# Designing a minibinder for a protein tyrosine phosphatase

The target is a protein tyrosine phosphatase: MTKKILFICHGNICRSPMAEFITKKIVKDLGKEKEYEIASAATTEDAIISGIGHDIDVRSQRVMNEHGIPFNHRQARKMVKSDYEKYDYIIGMDEENFFDMNHISAGDPDRKEYKLLSFAGSMMDVDDPWYTRDFEGAYQDIYRGCEALIKKIEMSDK

The starting binder is: MKEITKEEIEKYKDELEGYVAYFDKVLEKDPSDEAIEALKEFVRKLPDPELREILIAILEEYR

The two are predicted to dock like this:
């Protein structure tokens, strides 16, 4: 059975695409690519204009390239209520994402919404590099969280 | 009206390429003044004031 993971951030251009592609690489390196369905979306339409979503921010693309993380181009999209039904794990980057996705899901009745770094035992946010300008720091936090997430999912499968 | 220098273009080459490609894609589908204003609003959220000025000036050229 596939595990379905949806990563969420504000705009779906900086943080959640990094989480998506980092996690895809992690599961591919484990030889478990076919056991996972991994995607990302936004809590807002800020990066979607005239129905056209912005690609991954070029600075996120640069940092992923520097770390050898393969990625595909895609348009930003907004999380919708049906995403809640589809995914097993819905994972925000910060408290704002967590609050907003909880609103979209009408209170997370299935208890499947998380903050990313909670899987690494931290209450910390992954700060938005759109504002901090620290894309490397966001990358390091996201990698640590995604690695911990997959480790926990794999342990539960035993 | 700000003129964009060669130094500014080289400094932001990759960012400009990415954002202008997005502007072109949006405005090919929707060549309205409303779409131009929405793109300006997107750009105004950028924290780099120099890059914001450059991109706003570029968006005015689409009118």

All structures and binding effects described here are computed predictions, and none has been measured.

1. What does K29V+D30L do to the starting binder? Predicted binding is far weaker. Binder K29, on helix 1, and D30, in the following loop, originally hydrogen-bond to target S50. Valine and leucine side chains cannot make such bonds, which may matter, but the mutant cannot be placed reliably on the target, so its contacts are unknown. The start remains the best design so far.

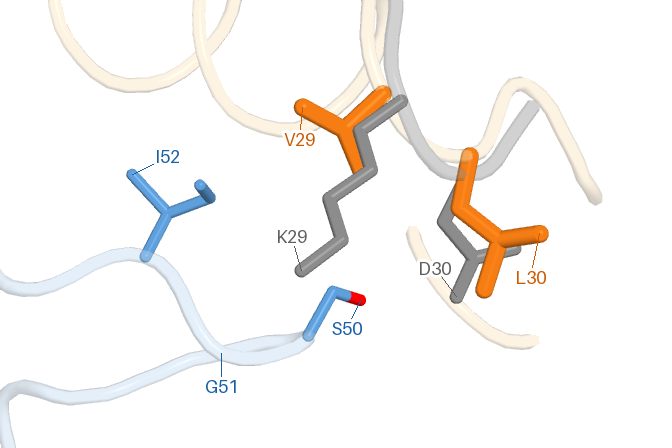
K29V+D30L near target S50, G51 and I52, with old side chains gray, new ones orange and target residues blue. Throughout, dashed lines are the polar contacts of just the one model drawn; a bond that most other predictions lack is treated as absent in the text.

2. How does E15Y+D30N fare? Computed binding drops sharply, and the pair is discarded. Binder N30 keeps the hydrogen bond to target S50. On helix 1, Y15 touches target V58, R59 and R62, but offers R62 a hydrogen bond where glutamate made a salt bridge. Both replacements remove a negative charge, and the lost salt bridge is the more visible suspect.

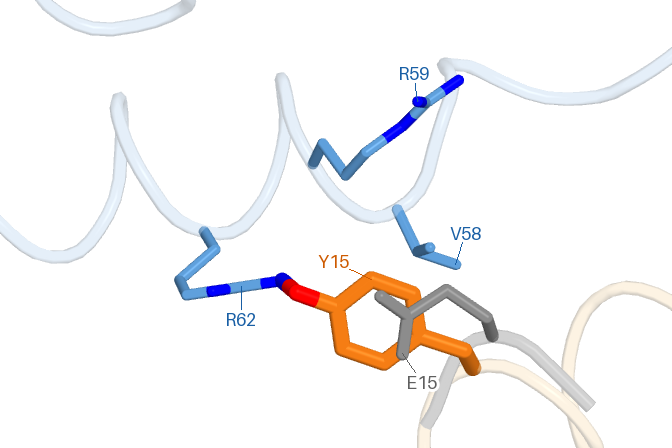
E15Y beside target V58, R59 and R62.

3. What happens with Y22K+L39M? This mutant is expected to reduce affinity greatly and is set aside. Binder Y22, on helix 1, lies against target I49, I52, G53 and H54 and hydrogen-bonds to the backbone of that loop, while binder L39 reaches target I49 from helix 2. The mutant has no dependable modelled position, but a flexible, charged lysine seems a poor substitute for a ring on this partly hydrophobic surface.

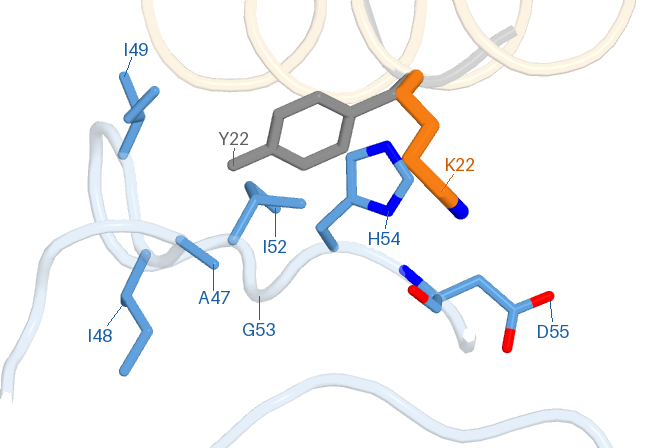
Y22K near target A47, I49, I52 and H54, with the mutant laid onto the earlier design's pose.

4. And F42H+P47L? Predicted binding is weaker, so neither is kept. Binder F42, on helix 2, touches target A47, I49, H54 and W130. The smaller, more polar histidine retains only A47, though it adds a hydrogen bond to the target's D46 backbone. In the binder's next loop, L47 meets target Y131 in place of W130 and R133. Both replacements give up W130, a plausible cost.

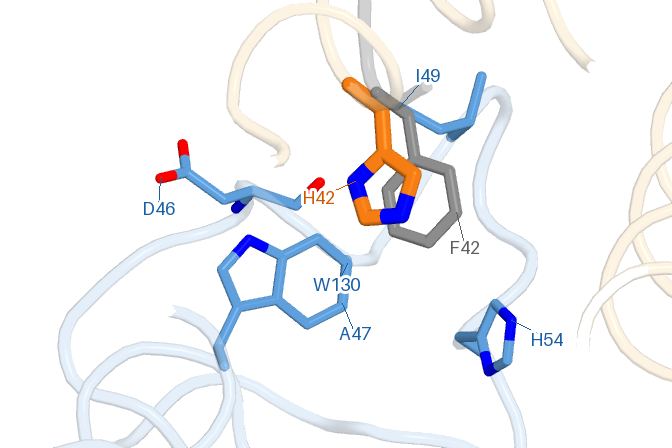
F42H among target D46, A47, I49, H54 and W130.

5. What comes of K11E+D14E on helix 1? Predicted binding is stronger, making this the best design so far. Binder K11 had no lasting target contact, whereas E11 forms a salt bridge with target R62, and E14 preserves the one D14 made. Binder E15 also gains salt bridges to target R59 and R133. Added negative charge and longer reach probably suit these arginines, though the two replacements cannot be credited separately.

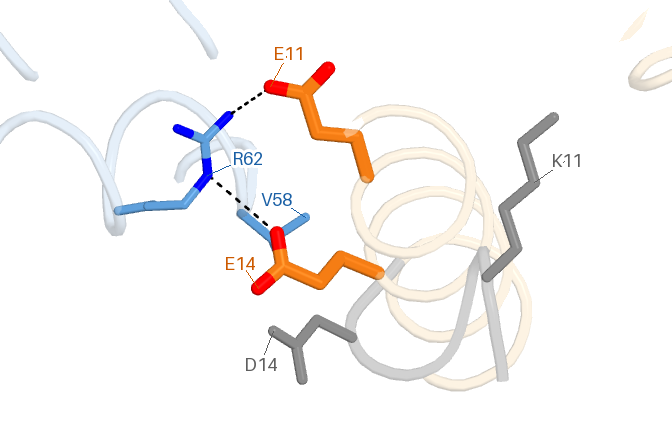
K11E+D14E near target V58 and R62.

6. How does the binder respond to Y19H+Y22W? Computed binding goes up, and this becomes the best design so far. On helix 1, H19 hydrogen-bonds to target H54, where Y19 bonded to R59, and still touches target W130. Binder W22 spreads across target A47, I48, I49, G53 and H54, keeping the backbone hydrogen bond to I52 but losing those to A47 and I49. The broader ring may cover this loop better, although H19 could contribute too.

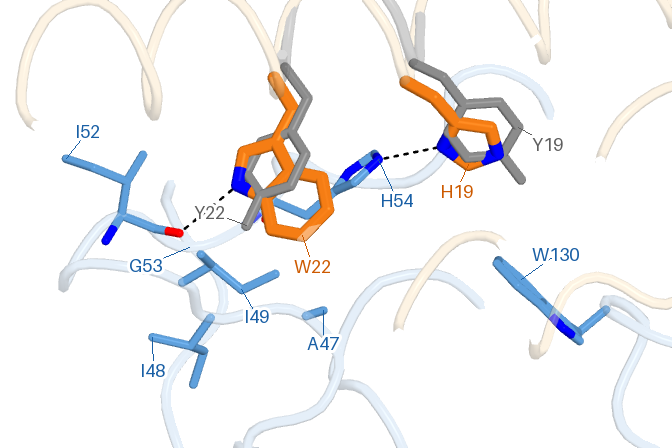
Y19H+Y22W with target A47, I48, I49, I52, G53, H54 and W130.

7. What is the effect of E15Y+L39F? Predicted binding is much weaker, and the mutant is dropped. Binder Y15 hydrogen-bonds to target R59 but cannot reproduce glutamate's salt bridges to R59 and R133. Binder F39 still meets target I49, while nearby binder F42 loses target A47. Lost charge pairing and crowding on helix 2 are both possible causes.

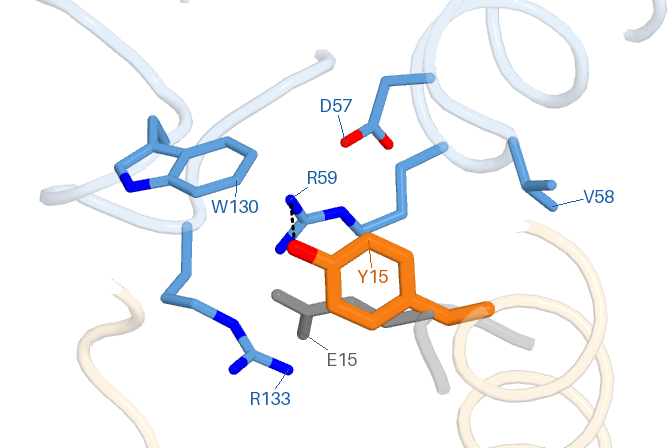
E15Y near target V58, R59, W130 and R133.

8. What about E15F+A38L? The pair is expected to reduce affinity and is not retained. Binder F15 rests against target R59 with no salt bridge, and L38, on helix 2, touches target I49 just as alanine did. Binder K45 also loses close contact with target D46. Again, a ring seems unable to stand in for the acid at position 15.

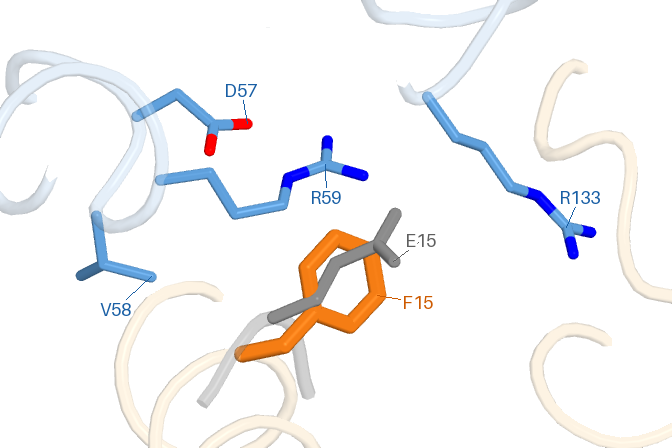
E15F near target D57, V58, R59 and R133.

9. Where does G18P+L39H lead? Computed binding falls steeply, leaving the best design so far unchanged. Binder G18 only grazes target H54 and V58, and P18 only grazes H54. Proline lacks the backbone NH that a helix needs, so it may distort helix 1, which would fit binder E15 losing target R59 and R133. Binder H39 also puts a polar ring against the target's hydrophobic I49.

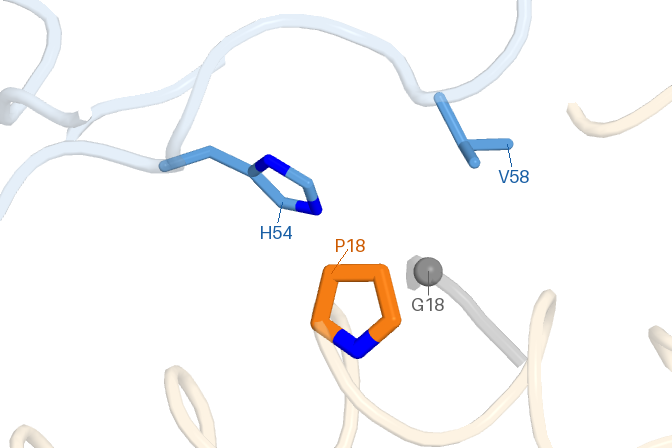
G18P beside target H54 and V58.

10. What does E11D+E15K do? Predicted binding is weaker, and both replacements are discarded. Binder E11 by now only brushes target R62, and D11 makes a salt bridge there. However, binder K15 gives up the salt bridges to target R59 and R133 and brings a positive charge close to R59. That loss and repulsion probably outweigh any gain at position 11.

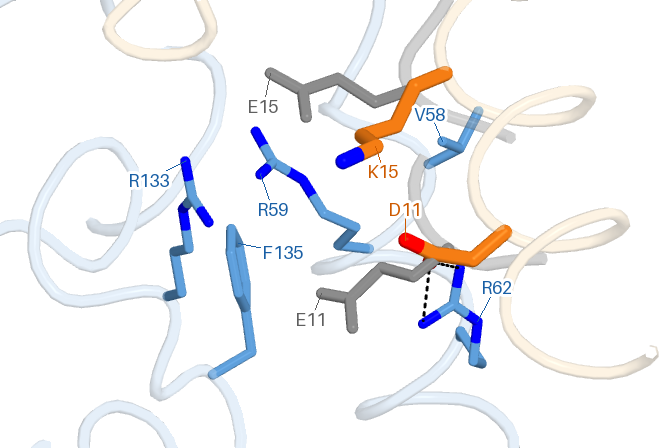
E11D+E15K near target R59, R62 and R133.

11. How does Y12F+K29R compare? Computed binding is essentially unchanged, so the mutant is not adopted. Binder position 12, on helix 1, makes no persistent target contact with either ring. Binder R29 stays against target I52 but loses the hydrogen bond to the S50 backbone, and binder E15 loses its salt bridge to target R133. Neither bond appears essential.

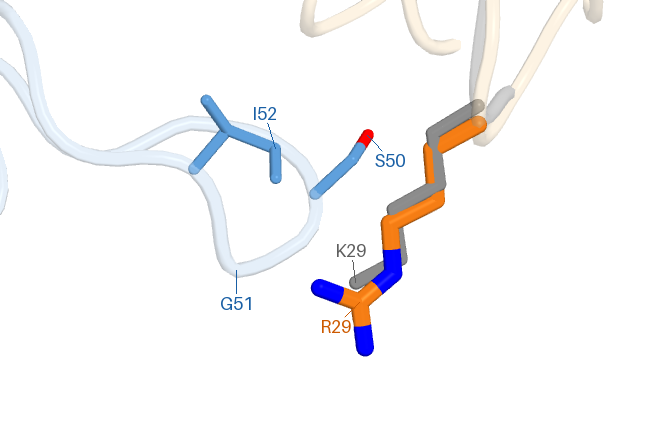
K29R beside target S50, G51 and I52.

12. What follows from W22M+V26L? Predicted binding is far weaker, and the pair goes no further. Binder W22 covers the target loop from A47 to H54, and V26, one helical turn along, touches target I49 and I52. No reliable bound arrangement emerges for the mutant. Methionine may be too narrow to replace the ring, or leucine too bulky for valine's place.

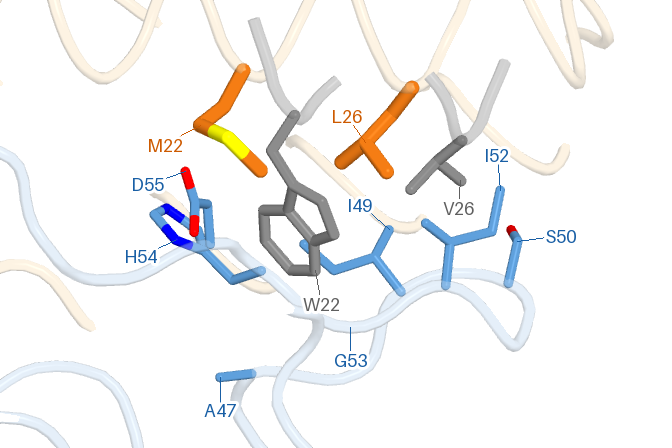
W22M+V26L near target A47, I49, I52 and H54.

13. And W22Y+A38S? Computed binding goes down, so tryptophan and alanine stay. Binder Y22 recovers its hydrogen bonds to the backbone of target A47 and I49 but lacks tryptophan's close contact with A47 and I48. Binder S38 brings a hydroxyl up to target I49. Nonpolar coverage may be worth more here than extra hydrogen bonds, though the serine could also explain the decline.

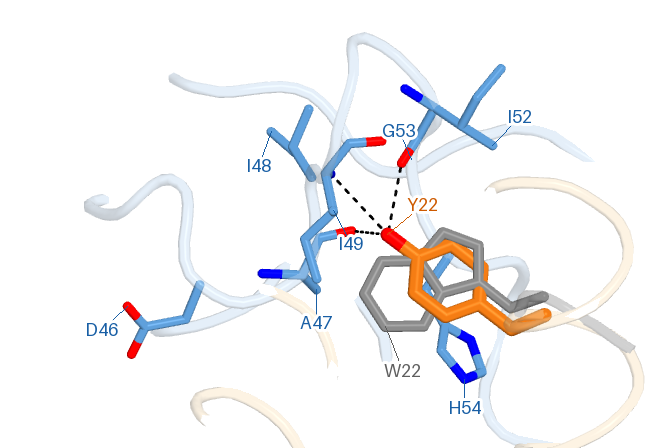
W22Y with target A47, I48, I49, I52, G53 and H54.

14. How does W22V+L39V turn out? It is expected to reduce affinity substantially and is not carried forward. Binder V22 reaches only target H54, while V39 still touches target I49. Binder F23 and F42 gain contact with I49, but binder K29 and D30 lose their hydrogen bonds to target S50. Shrinking both side chains seems to change how the target loop sits against the binder.

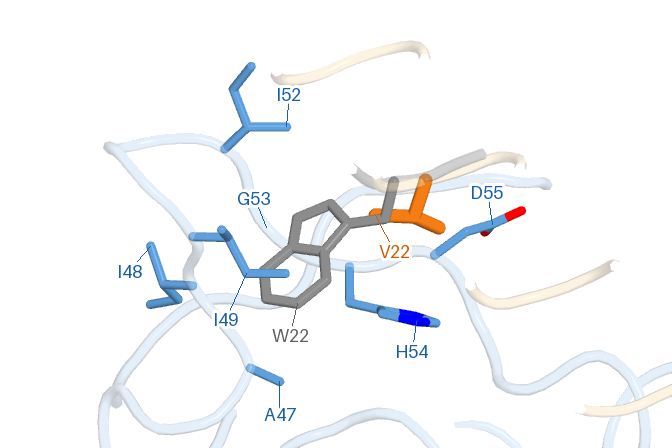
W22V near target A47, I49, I52 and H54.

15. What happens with E3P+L46I, both in binder loops? The mutant is expected to enhance affinity and becomes the best design so far. Position 3 has no sustained target contact before or after, and binder I46 leans on target W130 as leucine did. The contacts do not explain the gain. Proline and the branched isoleucine might stiffen their loops, but that is conjecture.

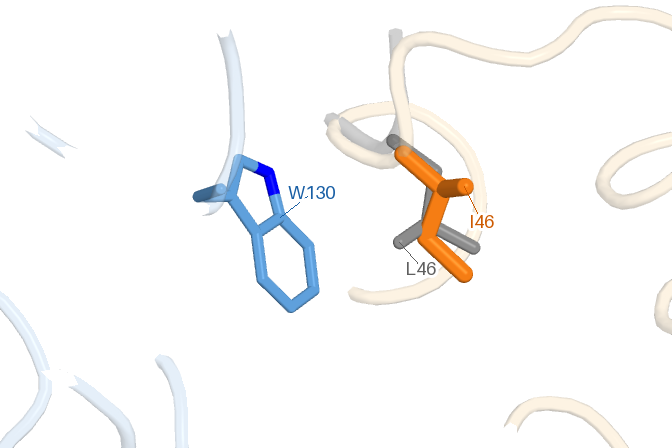
L46I beside target W130.

16. What does I4P+G18H bring? Predicted binding stays about level, and neither replacement is kept. Binder position 4, in the opening loop, engages the target in neither form. Binder H18 reaches target H54 and V58 and hydrogen-bonds to the backbone of target I56. Meanwhile, binder H19 loses target W130 and binder W22 loses target I48, so gains and losses may cancel.

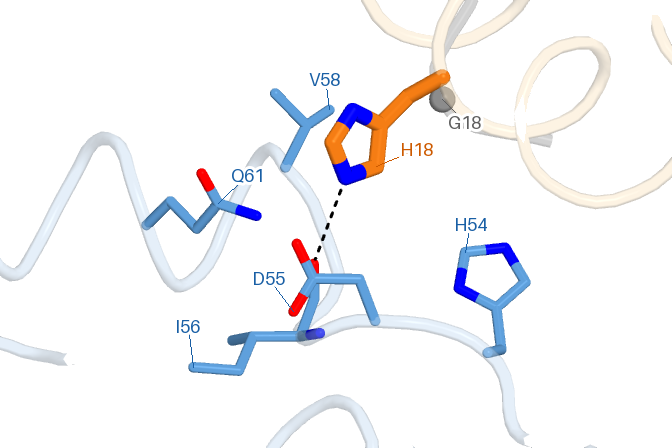
G18H near target H54, I56 and V58.

17. What is the result of W22L+F42K? Computed binding drops a long way, and the mutant is set aside. Binder W22 and F42 both contact target A47 and H54, and F42 also reaches target W130. The mutant's placement is too uncertain to interpret, but removing both rings and introducing a charge plausibly disrupts this hydrophobic patch.

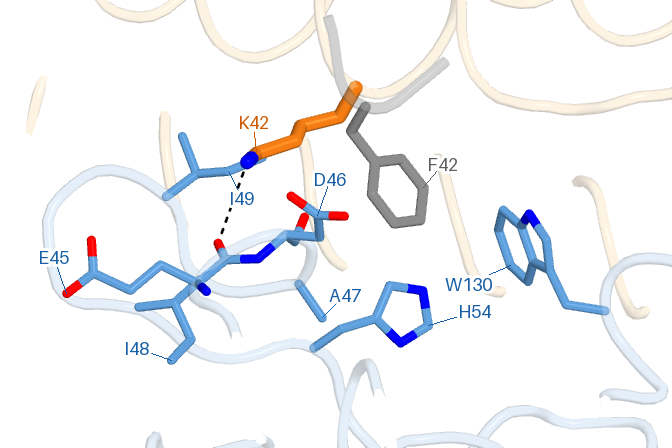
F42K near target D46, A47, H54 and W130.

18. How does G18H+E37D fare? Predicted binding is about the same, so the best design so far stands. Position 37, on binder helix 2, has no regular target contact with either acid. Binder H18 touches target H54, D55, D57 and V58 and again bonds to the I56 backbone, while binder W22 again loses target I48. A larger contact area need not mean stronger predicted binding.

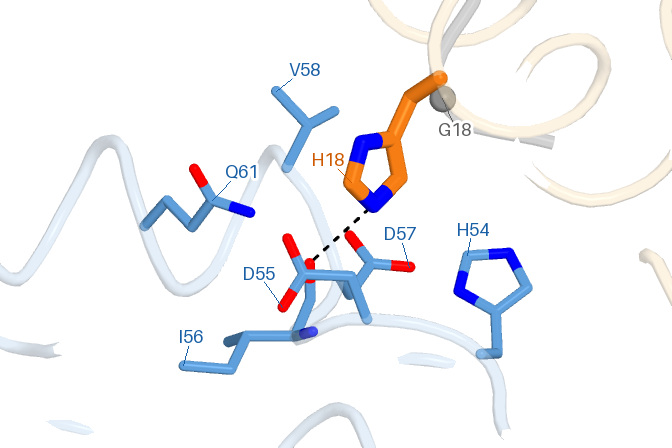
G18H near target H54, D55, I56, D57 and V58.

The best design overall is mutant 15, which carries E3P+K11E+D14E+Y19H+Y22W+L46I. Its predicted binding is far stronger than the starting binder's, and its interface is modelled with confidence.

Its sequence is: MKPITKEEIEEYKEELEGHVAWFDKVLEKDPSDEAIEALKEFVRKIPDPELREILIAILEEYR

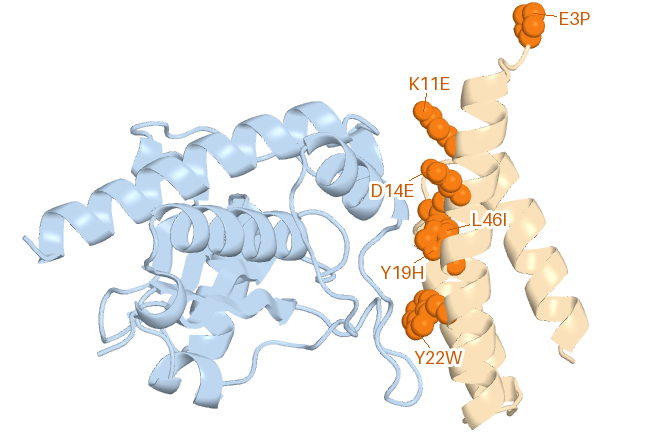
The final complex, with the target pale blue, the binder pale orange and side chains that differ from the start as orange spheres.

What does this target want from a binder? Since every mutant pairs two replacements, the lessons for single positions are inferences. The predictions favor a large aromatic side chain at binder position 22, preferably tryptophan, across the target loop from A47 to H54. Around it, nonpolar binder residues V26, A38 and L39 meet target I49, and F42 spans target A47, H54 and W130. Binder H19, I46 and P47 also rest against W130, with H19 hydrogen-bonding to target H54.

Around this center, the predictions favor complementary charges and polar groups: binder E14 and E15 facing target R62, R59 and R133, glutamate over lysine at nearby position 11, binder K45 facing target D46, and binder K29 and D30 beside target S50. Arginine is tolerated at 29, and histidine at 18.

The predictions argue against nonaromatic residues at binder position 22, rings or positive charge at 15, polar residues at 42, proline at 18, and making both 29 and 30 hydrophobic. Every mutant that replaces L39 also has much weaker predicted binding, although its partner replacement could be responsible each time.